Designing a minibinder for a nuclear transport factor 2 family protein

Target: MMKNKEEEAEAEIKEMVDQETQAWDNQDVDKLMGIFHHDMVWPWPRTPQSHDPLDWIFELGRFNYERWRKEWTELFASHRLVHNNRKIVKINVSKEADGAFAVVDVDTLWQRISDGKDFHWHGRACKIYTKLNDKWKMISHTGLLDYSSRQN

Starting binder: MYDLLFVIVITKDGITVYDPEDAEDIDLDDYDIFIGRYGDHLLVFRFKFEDDDTTVYIYLYKKRR

A model of the two together, with the target as the first chain:
């Protein structure tokens, strides 16, 4: 019974990550807005190498429905998606199966249409979810940090 | 009253997750915090600053009874 509930919630979180990925792939702003909790917190590192949280931008990361809708709409209108690779590293579900997180490696490359400039989302994030009124919502997303030992 | 569901610890070296029973005893009064409420859940960010390193702790709690 408990194992079945936890396995079910884990599958639901895998689906949440997949649904978000599909929303990015299809540039579906409304679907994205439906996944994120309206008060979620998304601390935003300036670069994938900004491991010091003092360098993170909390104001930009605080969810504002009208701002985020506008910014994603503008992103999708001004950029072409080159690739979007998402790899789930781990999923954990709370004992009561109503809290969860996913650690996801992200490699999303956009190209600005006006001049061809690359805009690259690359790194590892932790996505935190709660089940609210029988629906999962993302309540926090860490920024994308690069933990590789690559020399760039 | 809140029950702790898990703790996520973020350092320059990576992300580690602890179940409540495995979590280190951490003095939460010594750190800067941010608190968000989501129904019966409480999300707490805490920052620990030591010399050249910063550690971020993320706690997810659920309201008891």
């Amino acid at each position: 019974m408990m194992k079945n509930k936890e396995e079910e919630a884990e599958a639901e979180i895998k689906e949440m990550v997949d649904q978000e990925t599909q929303a990015w792939d299809n540039q579906d702003v409304d679907k994205l807005m439906g996944i994120f909790h309206h008060d979620m917190v998304w601390p935003w590192p300036r670069t994938p190498q900004s491991h010091d949280p003092l360098d993170w931008i909390f104001e930009l990361g605080r969810f504002n429905y009208e701002r985020w809708r506008k910014e994603w709409t503008e992103l999708f209108a001004s950029h072409r998606l080159v690739h979007n690779n998402r790899k789930i590293v781990k999923i954990n579900v709370s004992k009561e199966a109503d809290g969860a997180f996913a650690v996801v490696d992200v490699d999303t490359l956009w190209q600005r249409i006006s001049d061809g400039k690359d805009f690259h989302w690359h790194g590892r994030a932790c996505k935190i979810y709660t089940k609210l009124n029988d629906k999962w919502k993302m309540i926090s997303h860490t920024g994308l940090l690069d933990y590789s030992s690559r020399q760039n | 009253m809140y029950d702790l569901l898990f703790v996520i610890v973020i350092t320059k070296d990576g992300i580690t997750v602890y179940d409540p029973e495995d979590a280190e005893d951490i003095d939460l009064d010594d750190y800067d915090i941010f608190i968000g409420r989501y129904g019966d859940h409480l999300l707490v960010f805490r920052f620990k600053f030591e010399d050249d390193d910063t550690t971020v702790y993320i706690y997810l709690y659920k309201k008891r009874r």

The 65-residue binder lays its strands across a largely hydrophobic patch of the target's sheet, including F101, C126, I128 and I139. Around this patch lie the target's loops bearing H37, D39, E96 and D98, and a helical stretch containing P53. All structures and outcomes here come from computer prediction, and none has been checked by experiment. Every mutation is in the binder, and each design is built from and compared with the best so far, the incumbent.

1. What happens with F47L and K62R, where F47 in strand 4 rests on target P53 and K62 in strand 5 forms salt bridges with target E96 and D98? Prediction: The modelled interface improves, and both mutations are carried forward. L47 only grazes P53, while R62 touches both acids but pairs only with D98. Binder F45 also reaches target V41. Arginine may suit this acidic loop, though neither mutation is tested alone.

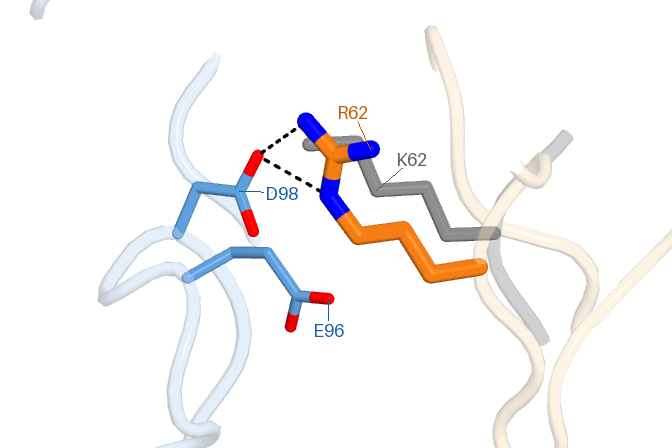
K62R beside target E96 and D98, with the old side chain gray, the new one orange and target residues blue. Here and below, any dashes link polar atoms that lie close in one sampled model; some don't hold up in repeat predictions, and the text doesn't count them.

2. How about I15T and R62E, given that I15 in strand 2 contacts target R124 and Y147, and binder R62 pairs with target D98? Prediction: Predicted affinity falls sharply, and no reliable pose emerges. Threonine offers less hydrophobic surface, and glutamate probably repels the acidic loop.

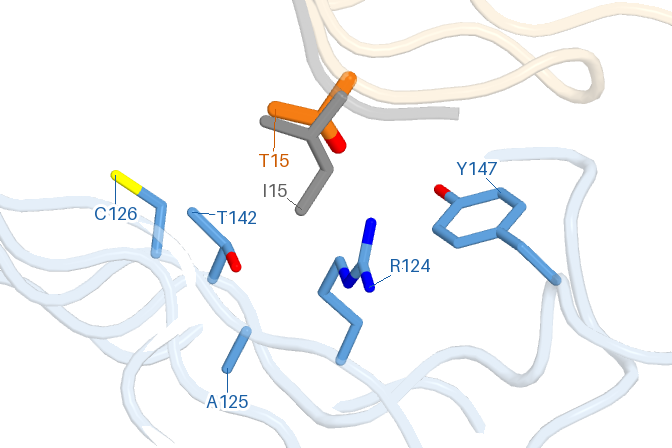
I15T, laid onto the earlier pose, near target R124, C126 and Y147.

3. What follows from T54V, at a strand 5 contact with target P53, together with R62K, at the salt bridge to target D98? Prediction: This design is expected to be a much weaker binder, with no dependable pose. Both mutations are conservative, and the starting binder had lysine at 62, so the contacts leave this loss unexplained.

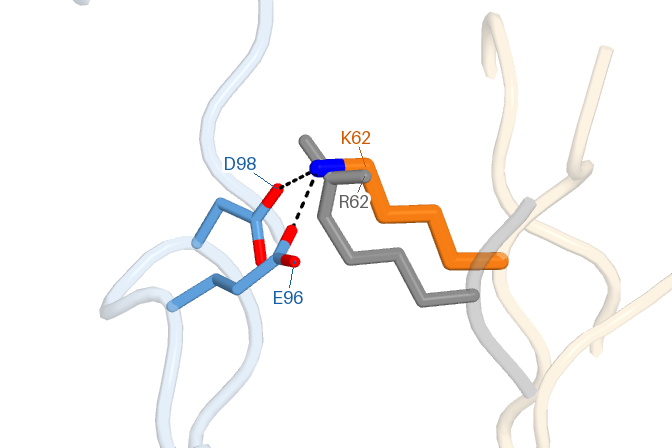
R62K near target E96 and D98.

4. What do I33L and F45I do, when I33 in strand 3 touches target F58 and F45 in strand 4 touches target V41 and S140? Prediction: Predicted affinity decreases. L33 keeps its partner, but I45 trades both of its own for target P43, and binder K12 leaves target H51. The smaller side chain at 45 may fill the space less well.

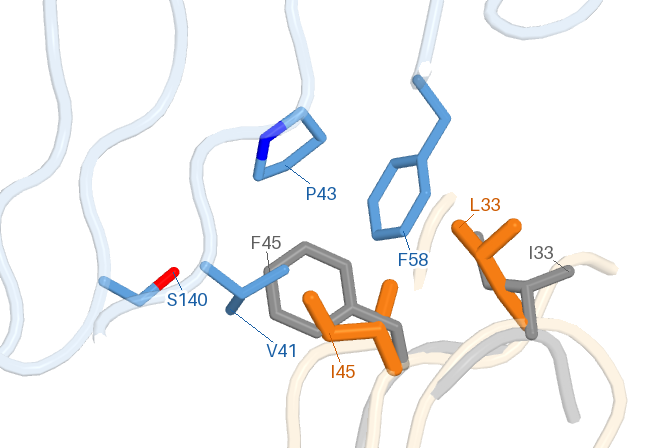
F45I and I33L among target V41, P43, F58 and S140.

5. In strand 3, Y38 touches target H37 and I139 and hydrogen-bonds to the D39 backbone, while H41 in strand 4 hydrogen-bonds to target D98 and T130. What do Y38F and H41R bring? Prediction: The design is predicted to bind more tightly and becomes the incumbent. F38 gives up the hydrogen bond but packs against target H37, D39, M40 and I139. R41 forms a salt bridge with target D98, hydrogen-bonds to T130 and the K131 backbone, and reaches L132. Binder E21 also pairs with target K95. The added charge pairing plausibly helps, although the two mutations cannot be separated.

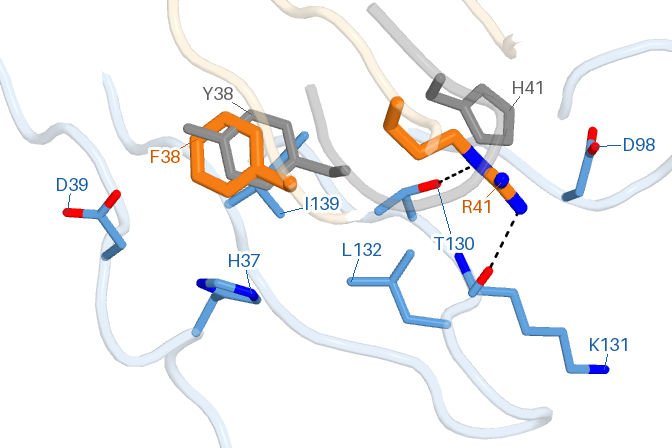
Y38F and H41R with target H37, D39, D98, T130, L132 and I139.

6. What comes of R37I and L43K, where R37 in strand 3 brushes target D39 and L43 in strand 4 sits on target I128 and I139? Prediction: The modelled interface deteriorates severely, leaving no trustworthy pose. Burying a charge against two isoleucines is the likelier cost.

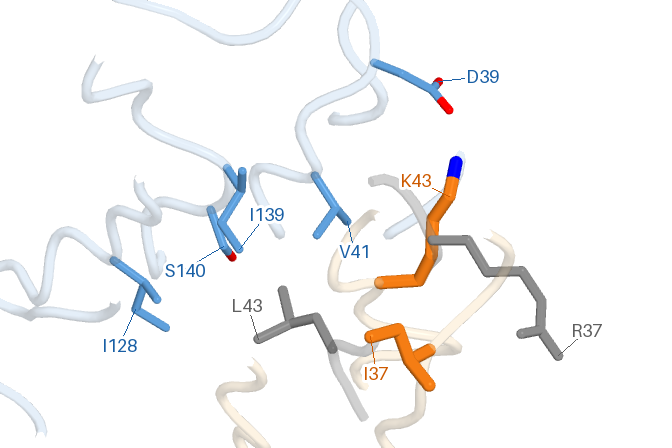
L43K and R37I, laid onto the earlier pose, near target D39, I128 and I139.

7. I8 in strand 1 covers target F101, C126 and I128, and R41 pairs with target D98. How do I8L and R41Q fare? Prediction: Predicted affinity falls steeply. L8 keeps the same partners. Q41 hydrogen-bonds to target T130 and the D98 backbone, but loses the salt bridge and the links to K131 and L132, which suggests that arginine's charge and reach matter.

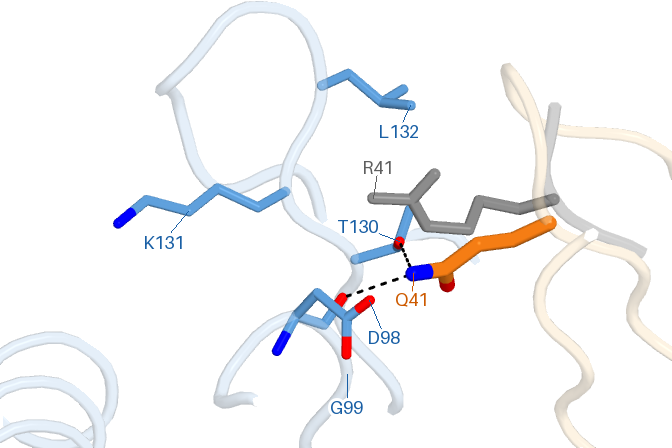
R41Q beside target D98, T130, K131 and L132.

8. What about L43H and L47V in strand 4, where L43 lies against target I128 and I139 and L47 skims target P53? Prediction: The design is predicted to bind far more weakly, and its placement is uncertain. Histidine, like lysine, may be too polar for the patch under position 43.

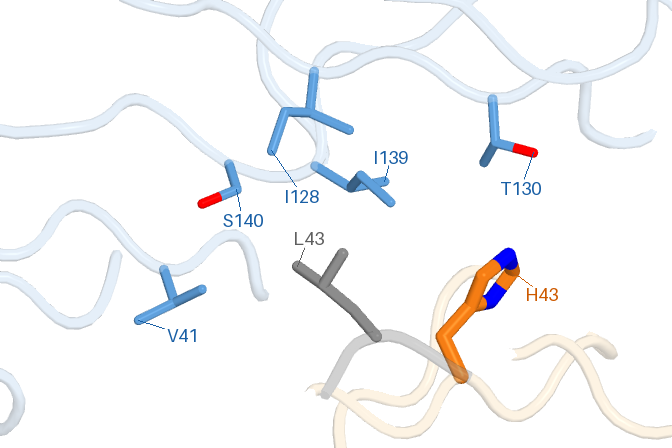
L43H, laid onto the earlier pose, near target I128 and I139.

9. In strand 3, F34 contacts target V41, F58 and R62, and F38 contacts target H37, D39, M40 and I139. What is the effect of F34M with F38L? Prediction: Predicted affinity decreases greatly, with no credible pose. Both replacements are hydrophobic, so the missing ingredient may be the broad, flat rings.

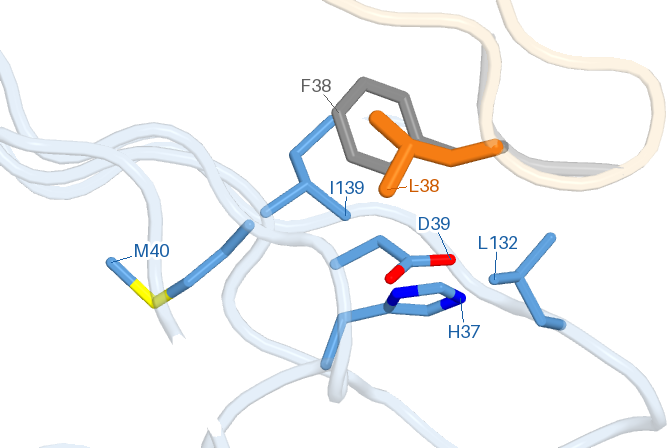
F38L near target H37, D39, M40 and I139.

10. What if F34L, at that same contact with target V41, F58 and R62, accompanies L60E, at a strand 5 residue that lightly touches target G99, Y129 and I139? Prediction: A much weaker binder is expected, and the pose is unresolved. Losing the ring could hurt, as could placing an acid by a mostly nonpolar surface.

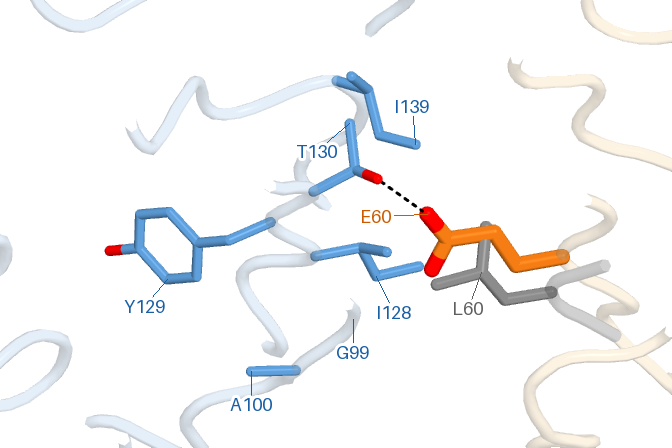
L60E near target G99, Y129 and I139.

11. E21 in the binder's helix pairs with target K95, and binder R62 with target D98. Where do E21R and R62N lead? Prediction: The modelled interface deteriorates drastically and settles on no clear pose. Neither salt bridge can survive, and R21 would probably repel target K95.

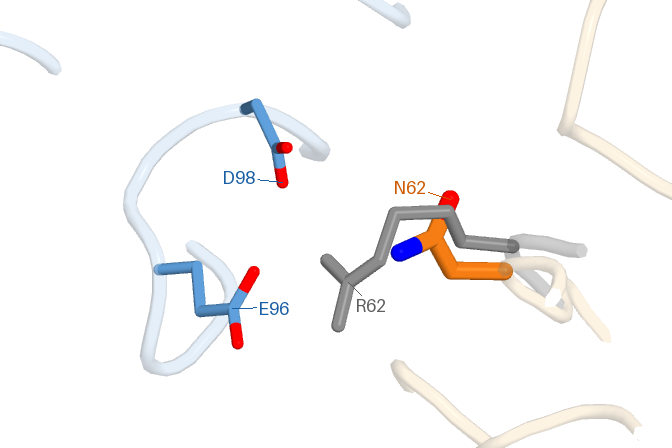
R62N beside target E96 and D98.

12. How do L5Q and F38W compare, when L5 in strand 1 touches target S94 and D98, and F38 nestles by target H37, M40 and I139? Prediction: Predicted affinity falls a long way, without a reliable pose. Tryptophan may be too bulky here, or glutamine may pack less well than leucine.

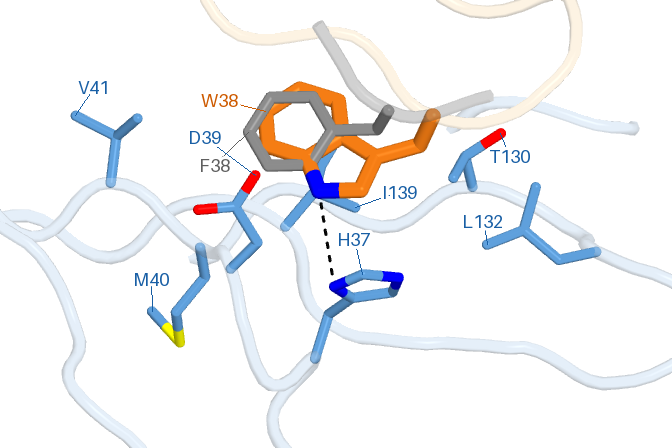
F38W among target H37, D39, M40 and I139.

13. What results from E21Y, at the salt bridge with target K95, plus F34M, at the contact with target V41, F58 and R62? Prediction: This design is predicted to bind much more weakly. Y21 finds no lasting partner, whereas M34 keeps all the old neighbours and adds target G61. Binder R41 loses target L132, and F45 loses target F58. The missing charge pair is a plausible cause, but methionine may also pack differently.

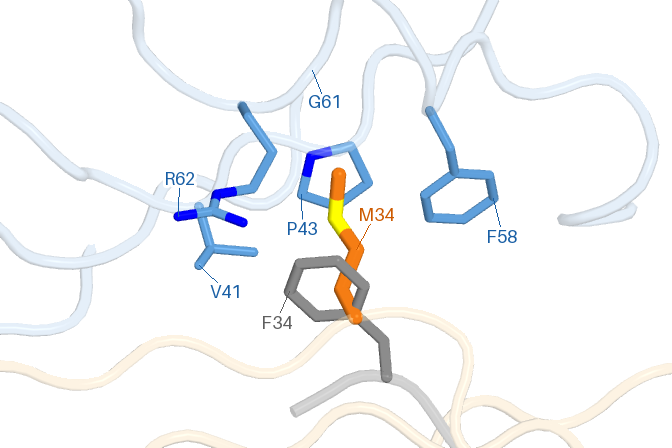
F34M with target V41, F58, G61 and R62.

14. What do I8L and T54I offer, with I8 over target F101, C126 and I128, and T54 at the fringe of target D52, P53 and L54? Prediction: Predicted affinity decreases sharply, and no convincing pose remains. Both designs carrying L8 fare poorly, hinting that this strand position favors isoleucine's beta-branched shape, though each has a second mutation.

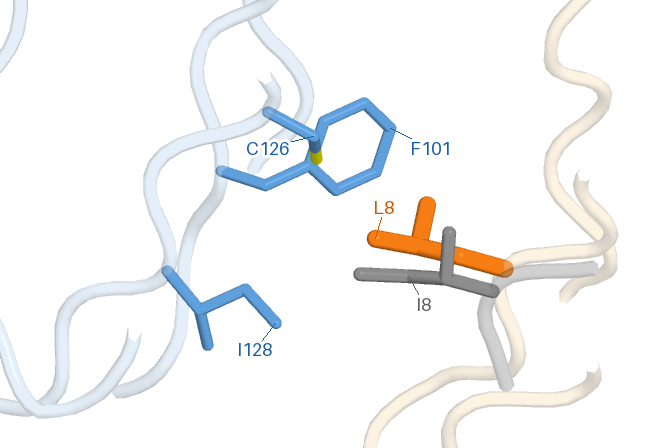
I8L against target F101, C126 and I128.

15. F34 meets target V41, F58 and R62, while F49 in strand 4 meets target L54. What happens with F34V and F49Y? Prediction: The modelled interface deteriorates heavily, with no dependable placement. Valine probably leaves a gap, and tyrosine's hydroxyl may sit poorly against leucine.

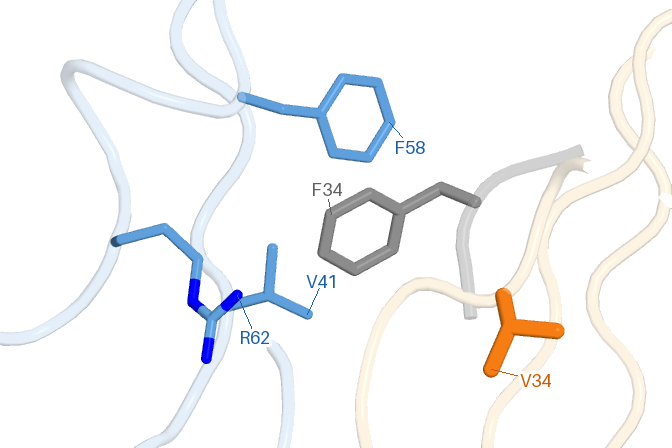
F34V, laid onto the earlier pose, near target V41, F58 and R62.

16. What about V17K and T54V, where V17 in strand 2 touches target F101 and T54 lightly contacts target D52, P53 and L54? Prediction: Predicted affinity rises, and both mutations join the incumbent. K17 still contacts target F101, reaches N92 and hydrogen-bonds to the V93 backbone. V54 packs against target P53, L54 and R150, and binder I15 gains a backbone hydrogen bond to target K90. Lysine's long stem apparently preserves packing while its tip finds a polar partner. T54V also appeared in design 3, so its value may depend on context.

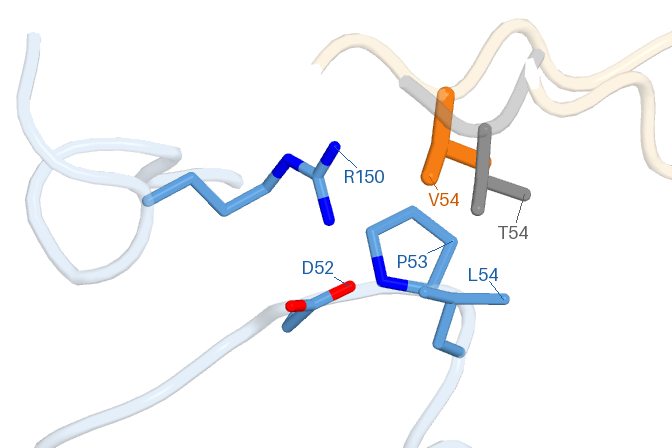
T54V among target D52, P53, L54 and R150.

17. F38 rests on target H37, D39 and I139, and V54 on target P53, L54 and R150. What do F38R and V54W do? Prediction: The design is expected to be a far weaker binder. The pose shifts, neither new residue holds a stable contact, and binder R41 and L43 lose target D98 and I139, respectively. Charge at 38 or bulk at 54 may dislodge the binder.

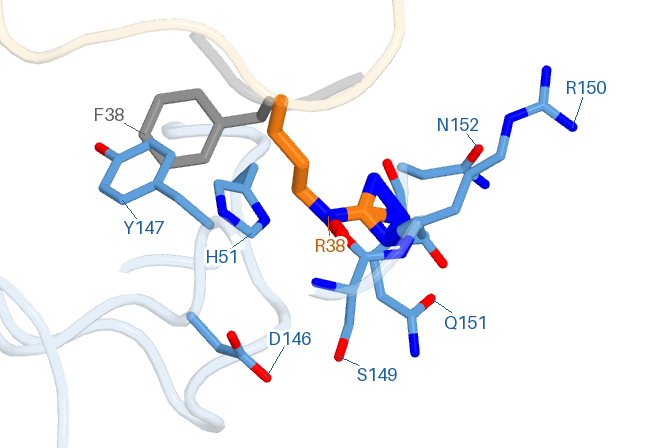
F38R, with the old binder laid onto the new pose, near target H51, Y147 and R150.

Design 16 is the best overall, carrying V17K, Y38F, H41R, F47L, T54V and K62R. Its modelled interface is confidently placed and greatly improved over the start.

Final binder: MYDLLFVIVITKDGITKYDPEDAEDIDLDDYDIFIGRFGDRLLVFRLKFEDDDVTVYIYLYRKRR

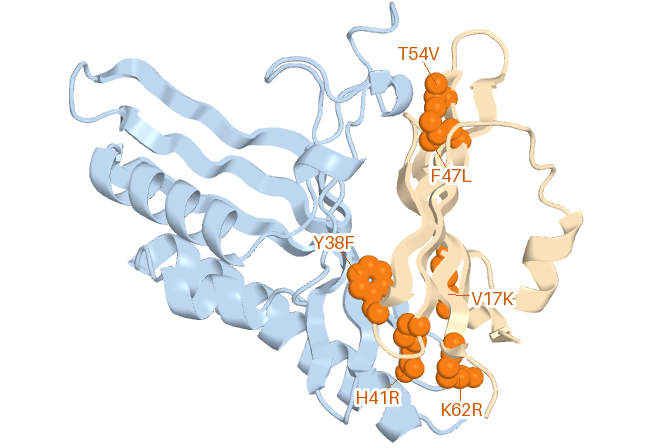
The final complex, with the target pale blue, the binder pale orange and the mutated side chains as orange spheres.

What does this target want? Mutations come in pairs, so each preference is an inference. The predictions favor a hydrophobic center, with binder F6, I8, I15, L43 and I58 covering target F101, C126, I128 and I139, flanked by phenylalanines at binder positions 34, 38 and 45. At the rim they favor arginines at 41 and 62 facing target D98, glutamate at 21 facing target K95, lysine at 17 reaching the target V93 backbone, and a compact valine at 54 by target P53. They disfavor polar residues at 43, smaller replacements for the flanking rings, tryptophan at 38 or 54, and removing or reversing the paired charges.